# Reading the interface of a minibinder against a DUF1249 protein

The starting design is a 63-residue minibinder that lays a strand and a helix against its target, a bacterial DUF1249 domain-containing protein. All structures here are modelled, so every effect on binding is a prediction rather than a measurement.

Target sequence: MLPNILSDYLDRVEQAIQQCSNVYVERYEEEILTSKRANLRIRLRFNQTYLLEINEAIVVADNQLEFLDYRYHFQNEQNQLIFRYDSTPHFPNLPNFPYHKHLPDDVIASDKPEITQVLREAIEVLR

Starting design: DKTIEELLRRLREKFGDRYRVEGNTIRLANGAFFEWIPIDGEDLYYYVVSAAEFRIFLFDFLR

In silico complex, binder last:
């Protein structure tokens, strides 16, 4: 089996999710366009209620992963936003546009987190 | 196109009788699935996989 940076990344994501306790995987789908281009679509239920959505558009360029787009959305049992990280160009006046983090009452500049960081942040909220 | 026929032939070689075909979707007994979807206006496909064994197979095929 030849090494593949994209396949290795997707393995790490899948493993990170499998290591979470008390998580129900509602959706895990990898949309593969080429060996260098994929979309990742995940829905996780924490404590059977809280929802984490993970969406990424991924390309391999110059032997590195690049993320064309991402959205990590976490909401409580009443479907109210807890946090969301995304790269959607809705706030052109923020520093580090289009990369931002949504909180219930605010939107701030934020670099892209790793999925493992998003999982840890979700778990920390539930403590 | 002819790449889908070859894909399906290789799937049969690798997985034998362990899968069921339903339209453009292949499913294993454990619920893992593999789907090929035509891209509108193109003679190309994208694929949806739900498990690593299908991903590994697919990446080897696309090599």

In binder strand 4, Y47 and V49 form backbone hydrogen bonds with target I32 and E30. In binder helix 2, R55 meets a cluster of acidic target residues, while F59 lies against target L6, I32 and their neighbours. Each mutant is built from the running best, initially this design, and compared with it.

## 1. S50N

Problem. Binder S50, in a loop, only grazes target Y28. What does S50N do?

Solution. Predicted affinity falls sharply, and no reliable bound arrangement emerges. Serine's faint contact does not explain this; perhaps the loop needs a very small residue.

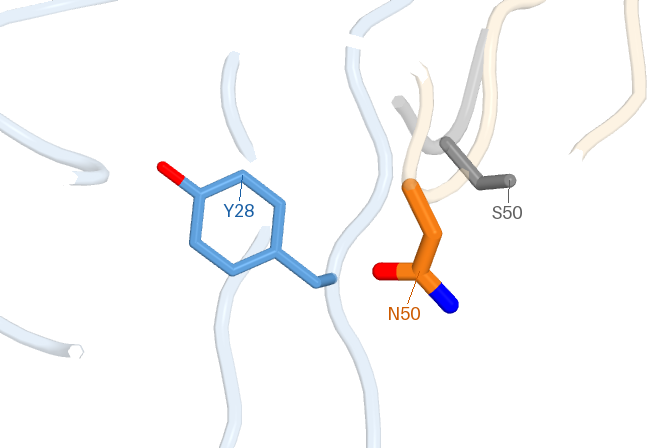
S50N beside target Y28, with the old side chain gray, the new one orange and target residues blue. Dashes in these pictures mark polar contacts in a single prediction; the text follows the consensus of the predictions, so the two can differ.

## 2. F59D and R63Q

Problem. Binder F59 rests against target N4, L6, S7, I32 and S35, and the terminal R63 against target L2. How do F59D and R63Q fare together?

Solution. The mutant badly underperforms in silico and cannot be placed with confidence. Putting a charge against hydrophobic side chains may be costly, but this pair alone cannot separate the edits.

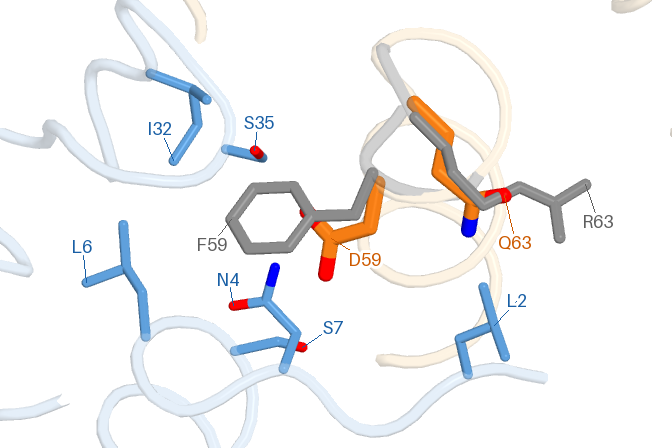
F59D and R63Q overlaid on the earlier pose, with target L2, L6, S7 and I32.

## 3. L62F

Problem. Binder L62, late in helix 2, contacts target T34. What follows from L62F?

Solution. The predicted effect is strongly negative. The binder's placement becomes uncertain, possibly because a rigid ring cannot fit where leucine does.

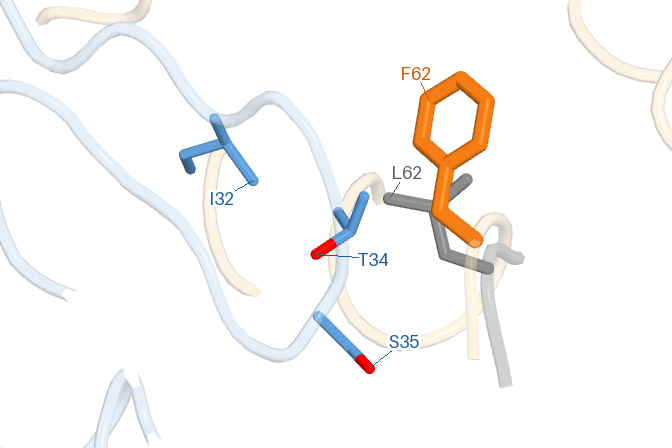
L62F with target I32, T34 and S35.

## 4. R63Q

Problem. Binder R63 leans on target L2. What happens with R63Q alone?

Solution. Predicted affinity rises, and R63Q is carried forward. Glutamine only brushes target L2, so the gain may come from removing a charge near that hydrophobic residue. The result also points to F59D as the damaging edit in mutant 2.

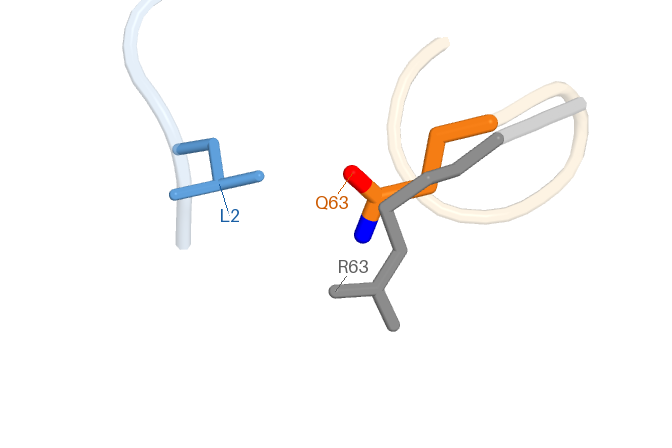
R63Q beside target L2.

## 5. S50N with Q63 in place

Problem. Binder S50 still makes only glancing contact with target Y28. How does S50N behave in this background?

Solution. Predicted affinity again falls steeply, with no dependable complex. Seeing this in both backgrounds suggests a local problem with asparagine in the loop.

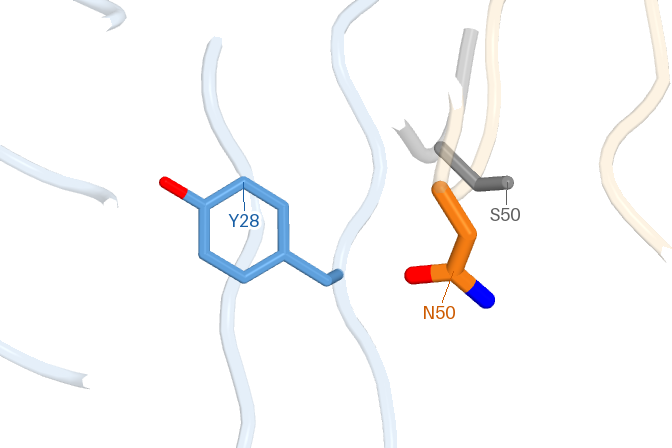
S50N next to target Y28.

## 6. Y47G and L58Y

Problem. Binder Y47 pairs its backbone with target I32, which binder L58 touches from helix 2. What is the effect of Y47G with L58Y?

Solution. The pair underperforms in silico by a wide margin. Both contacts persist, and binder V48 and V49 gain packing against target E31 and I32, respectively, but binder R55 loses its packing against target S7 and D11. The interface may have shifted unfavourably, through either edit or both.

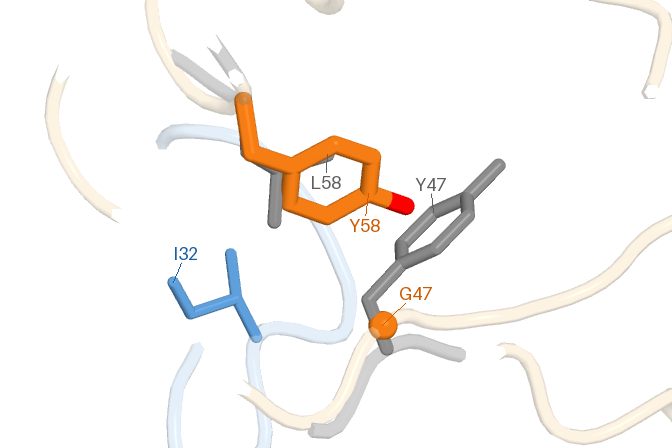
Y47G and L58Y around target I32.

## 7. Y47I

Problem. Binder Y47 holds target I32 through a backbone hydrogen bond. How does Y47I, which brings a strand-favouring side chain, compare?

Solution. Predicted affinity falls a long way, and the binding mode is unresolved. Isoleucine has the same backbone groups, so that bond offers no explanation. Tyrosine may help support the binder's own fold.

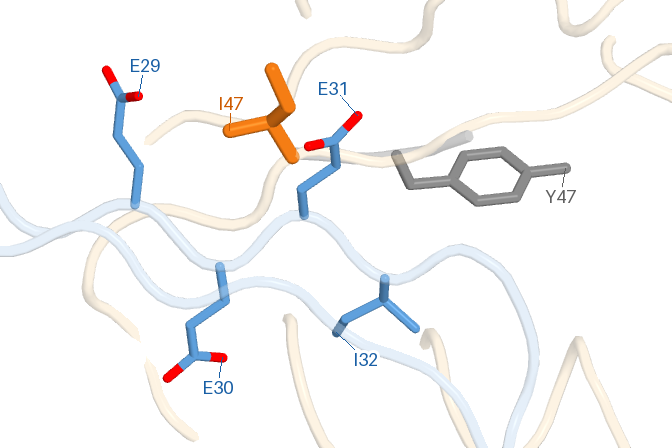
Y47I opposite target E29, E30, E31 and I32.

## 8. V48R and R55N

Problem. Binder V48, in strand 4, touches target E29. Binder R55 lies along target S7, L10 and D11 and forms salt bridges with target D11, E14 and E30. What do V48R and R55N do?

Solution. Their predicted effect is heavily negative, leaving no trustworthy placement. Short, neutral asparagine cannot form salt bridges, a plausible cause, although V48R may also contribute.

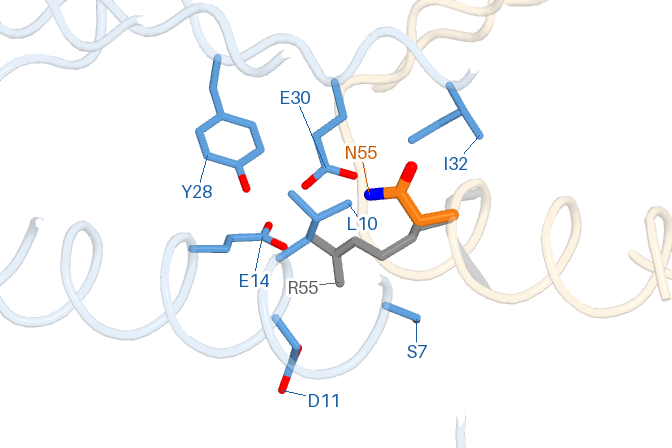
R55N overlaid on the earlier pose, with target S7, L10, D11, E14 and E30.

## 9. F59W

Problem. In the running best, F59 nestles among target N4, L6, S7, L10, I32 and S35. What comes of enlarging the ring with F59W?

Solution. The mutant greatly underperforms in silico. Tryptophan loses target S7 and L10, while binder R55 gains a hydrogen bond to target S7 but stops packing against target D11. The larger ring probably seats differently and disturbs its neighbour.

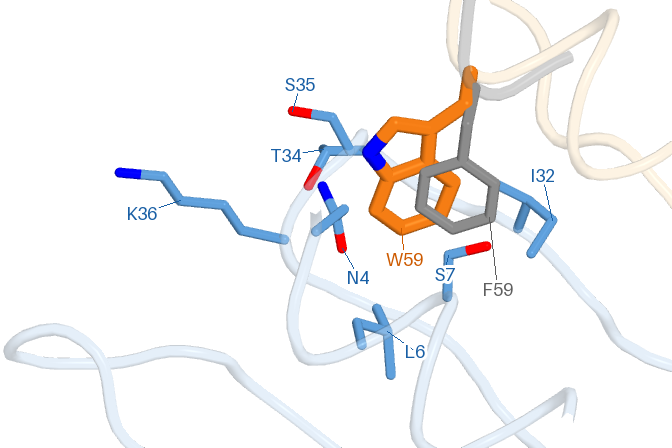
F59W among target N4, L6, S7, I32 and S35.

## 10. L58F

Problem. Binder L58 sits against target I32. How does L58F fare?

Solution. Predicted affinity falls sharply, and the new contacts cannot be assigned reliably. An aromatic ring may crowd the place where binder helix meets target strand, which would also fit the mutant containing L58Y.

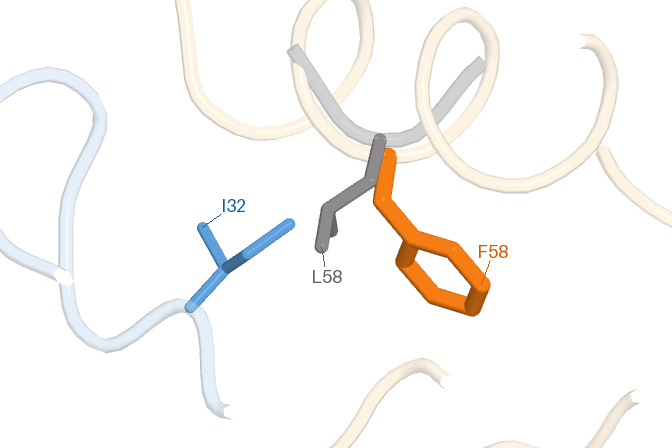
L58F beside target I32.

## 11. V49H

Problem. Binder V49 both packs against target E30 and pairs with its backbone. What does V49H change?

Solution. The predicted effect is large and negative, with no well-defined complex. Histidine is bigger and more polar than valine, and either property might upset the strand pairing.

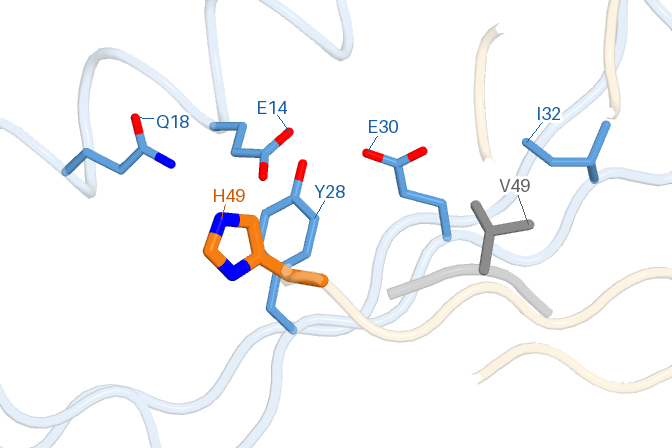
V49H overlaid on the earlier pose, with target E14, Y28, E30 and I32.

## 12. V49L

Problem. V49L keeps the binder side chain facing target E30 hydrophobic and adds one carbon. What is the result?

Solution. This mutant also underperforms severely in silico, its placement unsettled. Hydrophobicity alone seems insufficient: both replacements lose valine's compact, beta-branched shape, which suits strands.

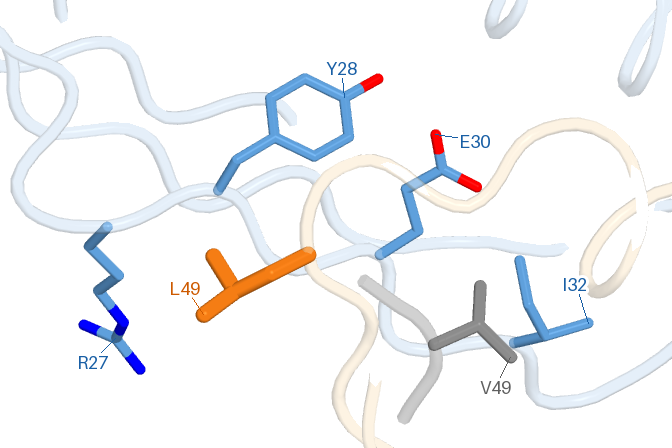
V49L overlaid on the earlier pose, with target R27, Y28, E30 and I32.

## 13. Y46W and Y47E

Problem. In strand 4, binder Y46 contacts target E31 and L33, and binder Y47 bonds to the backbone of target I32. What do Y46W and Y47E do together?

Solution. Predicted affinity falls steeply, and no convincing arrangement appears. Tryptophan may be too bulky, or the acidic target strand may repel glutamate; the edits cannot be disentangled.

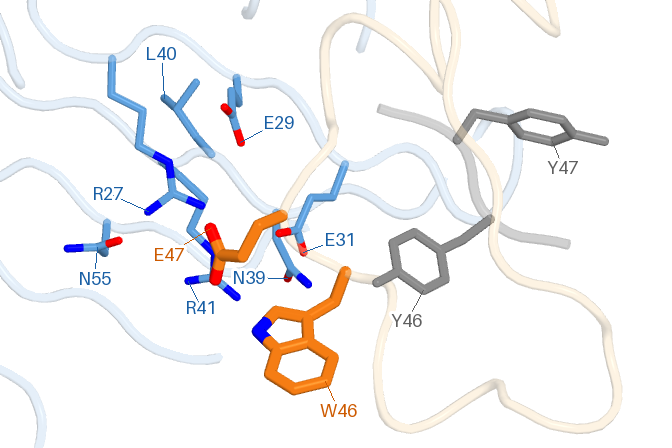
Y46W and Y47E overlaid on the earlier pose, with target residues including E29, E31 and R41.

## 14. R55Y

Problem. Binder R55 combines packing along the target helix with salt bridges to target D11, E14 and E30. How does R55Y compare?

Solution. The predicted effect is strongly negative, and the binder's position is left in doubt. Tyrosine offers packing surface but no positive charge. Together with the mutant containing R55N, this suggests that the acidic cluster needs a cation.

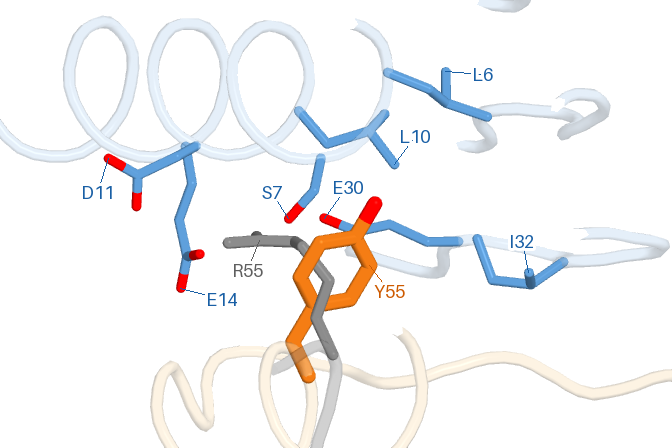
R55Y overlaid on the earlier pose, with target L10, D11, E14 and E30.

## 15. K14W and I26A

Problem. Neither binder K14, in helix 1, nor binder I26, in strand 2, touches the target consistently. What follows from K14W with I26A?

Solution. The mutant outperforms the running best in silico, so both edits join R63Q. Binder W14 just skims target M1, binder A26 makes no lasting target contact, and binder V49 loses its packing against target E30. These contacts do not explain the gain; either edit might adjust the binder's internal packing.

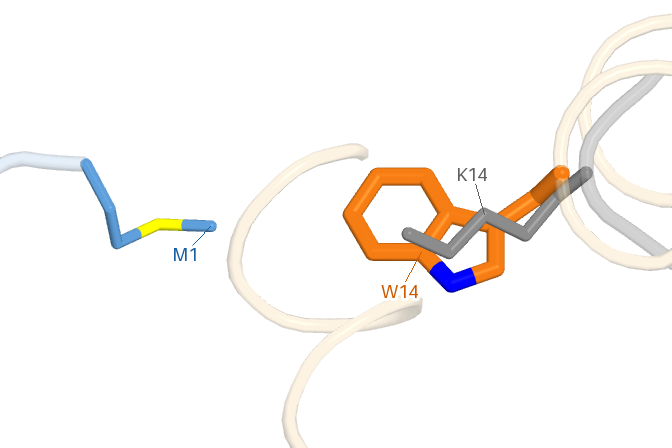
K14W near target M1.

## 16. Q63V

Problem. Binder Q63 now lightly brushes target M1 and L2. What does Q63V do?

Solution. Predicted affinity falls far. Valine only grazes target L2, and binder R55, F59 and L62 lose packing against target D11, L10 and S35, respectively. Valine suits helices less well than glutamine or arginine and may distort the adjoining end of helix 2.

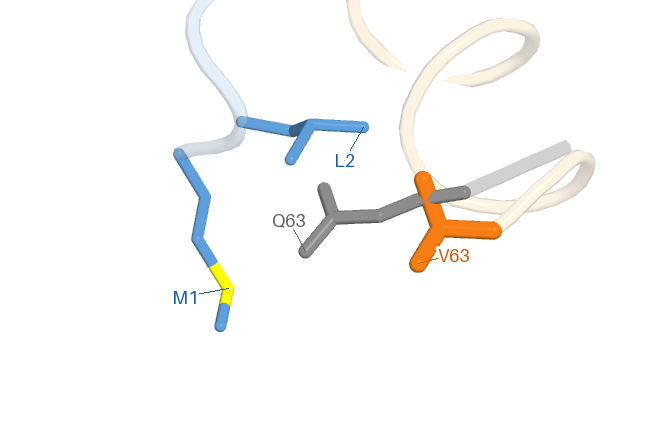
Q63V with target M1 and L2.

## 17. F33L

Problem. Binder F33 reaches from strand 3 to target E29. How does F33L fare?

Solution. The predicted effect is negative, though milder than the earlier losses. Leucine keeps no consistent target contact, probably because it lacks the ring's reach.

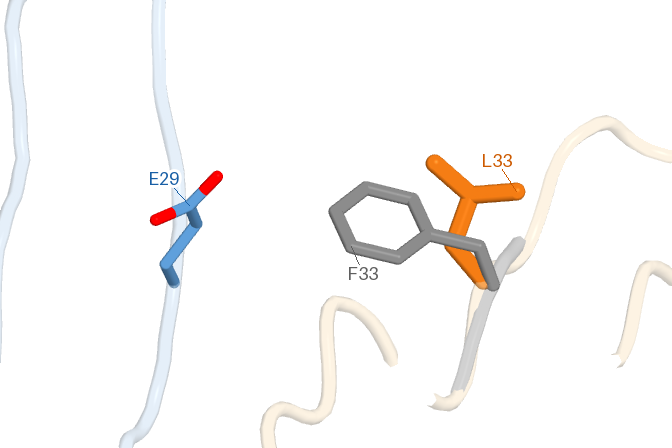
F33L near target E29.

## 18. Y47H

Problem. Binder Y47 remains paired with the backbone of target I32. What happens when Y47H supplies a smaller aromatic ring?

Solution. The mutant underperforms heavily in silico and yields no reliable complex. Aromaticity alone appears insufficient. Tyrosine's larger ring may be what all its replacements lack, though the target contacts do not show why.

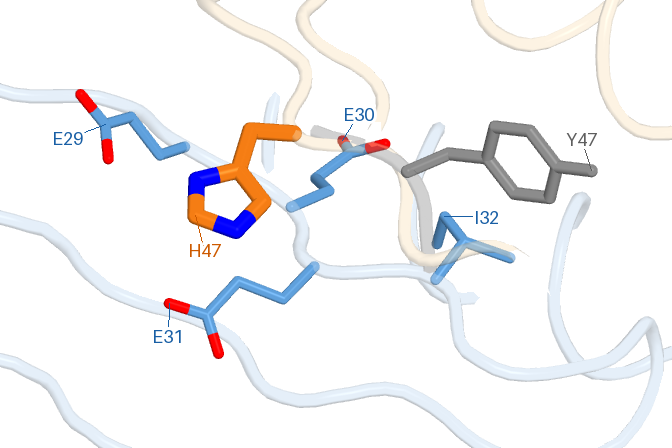
Y47H overlaid on the earlier pose, with target E29, E30, E31 and I32.

## 19. F59M

Problem. Binder F59 contacts target N4, L6, S7, L10, I32 and S35. What is the effect of F59M, with its flexible hydrophobic chain?

Solution. Predicted affinity falls, though less steeply than with tryptophan. Methionine loses target N4 and L10, while binder V49 and L62 regain packing against target E30 and T34, respectively. It seems to match the patch's chemistry but cover it less fully than phenylalanine.

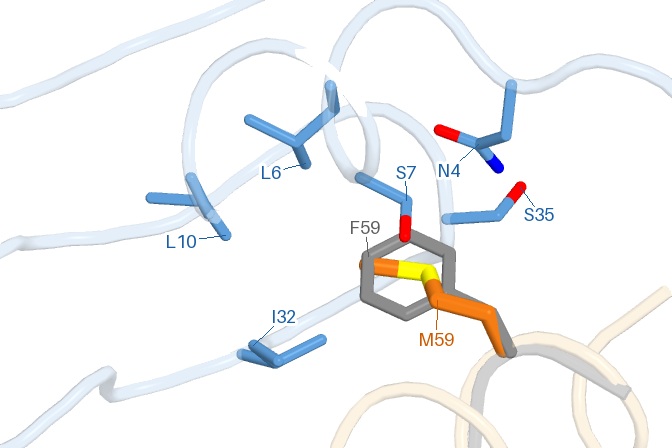
F59M among target N4, L6, S7, L10, I32 and S35.

## What this target wants

The best design overall is mutant 15, carrying K14W, I26A and R63Q. It far outperforms the start in silico, and its interface is modelled with confidence.

Final design: DKTIEELLRRLREWFGDRYRVEGNTARLANGAFFEWIPIDGEDLYYYVVSAAEFRIFLFDFLQ

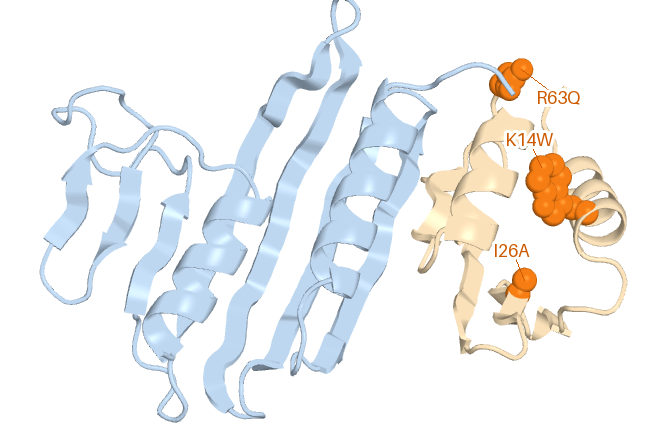
The whole final complex, with the target pale blue, the binder pale orange and side chains that differ from the start as orange spheres.

The predictions favor a binder strand whose positions 47 and 49 pair with the backbone of target I32 and E30. Side chains still matter there: tyrosine is preferred at 47 and compact valine at 49, followed by serine rather than asparagine at 50. Alongside, binder Y46 covers target L33, while binder V48 and the ring of F33 meet target E29.

On helix 2, they favor arginine at 55 for target D11, E14 and E30, phenylalanine at 59 for the hydrophobic patch around target L6, L10 and I32, and leucines at 58 and 62. In the final model, binder A52 also makes a backbone hydrogen bond to target E14, and binder D60 rests against target M1. At the periphery, binder Q63 is preferred to arginine or valine, and binder W14 and A26 are supported only as a pair.

The predictions argue against removing the charge at binder position 55, placing aromatic rings at 58 or 62, enlarging 49 or 50, and exchanging the rings at 33, 47 or 59, even for chemically similar side chains.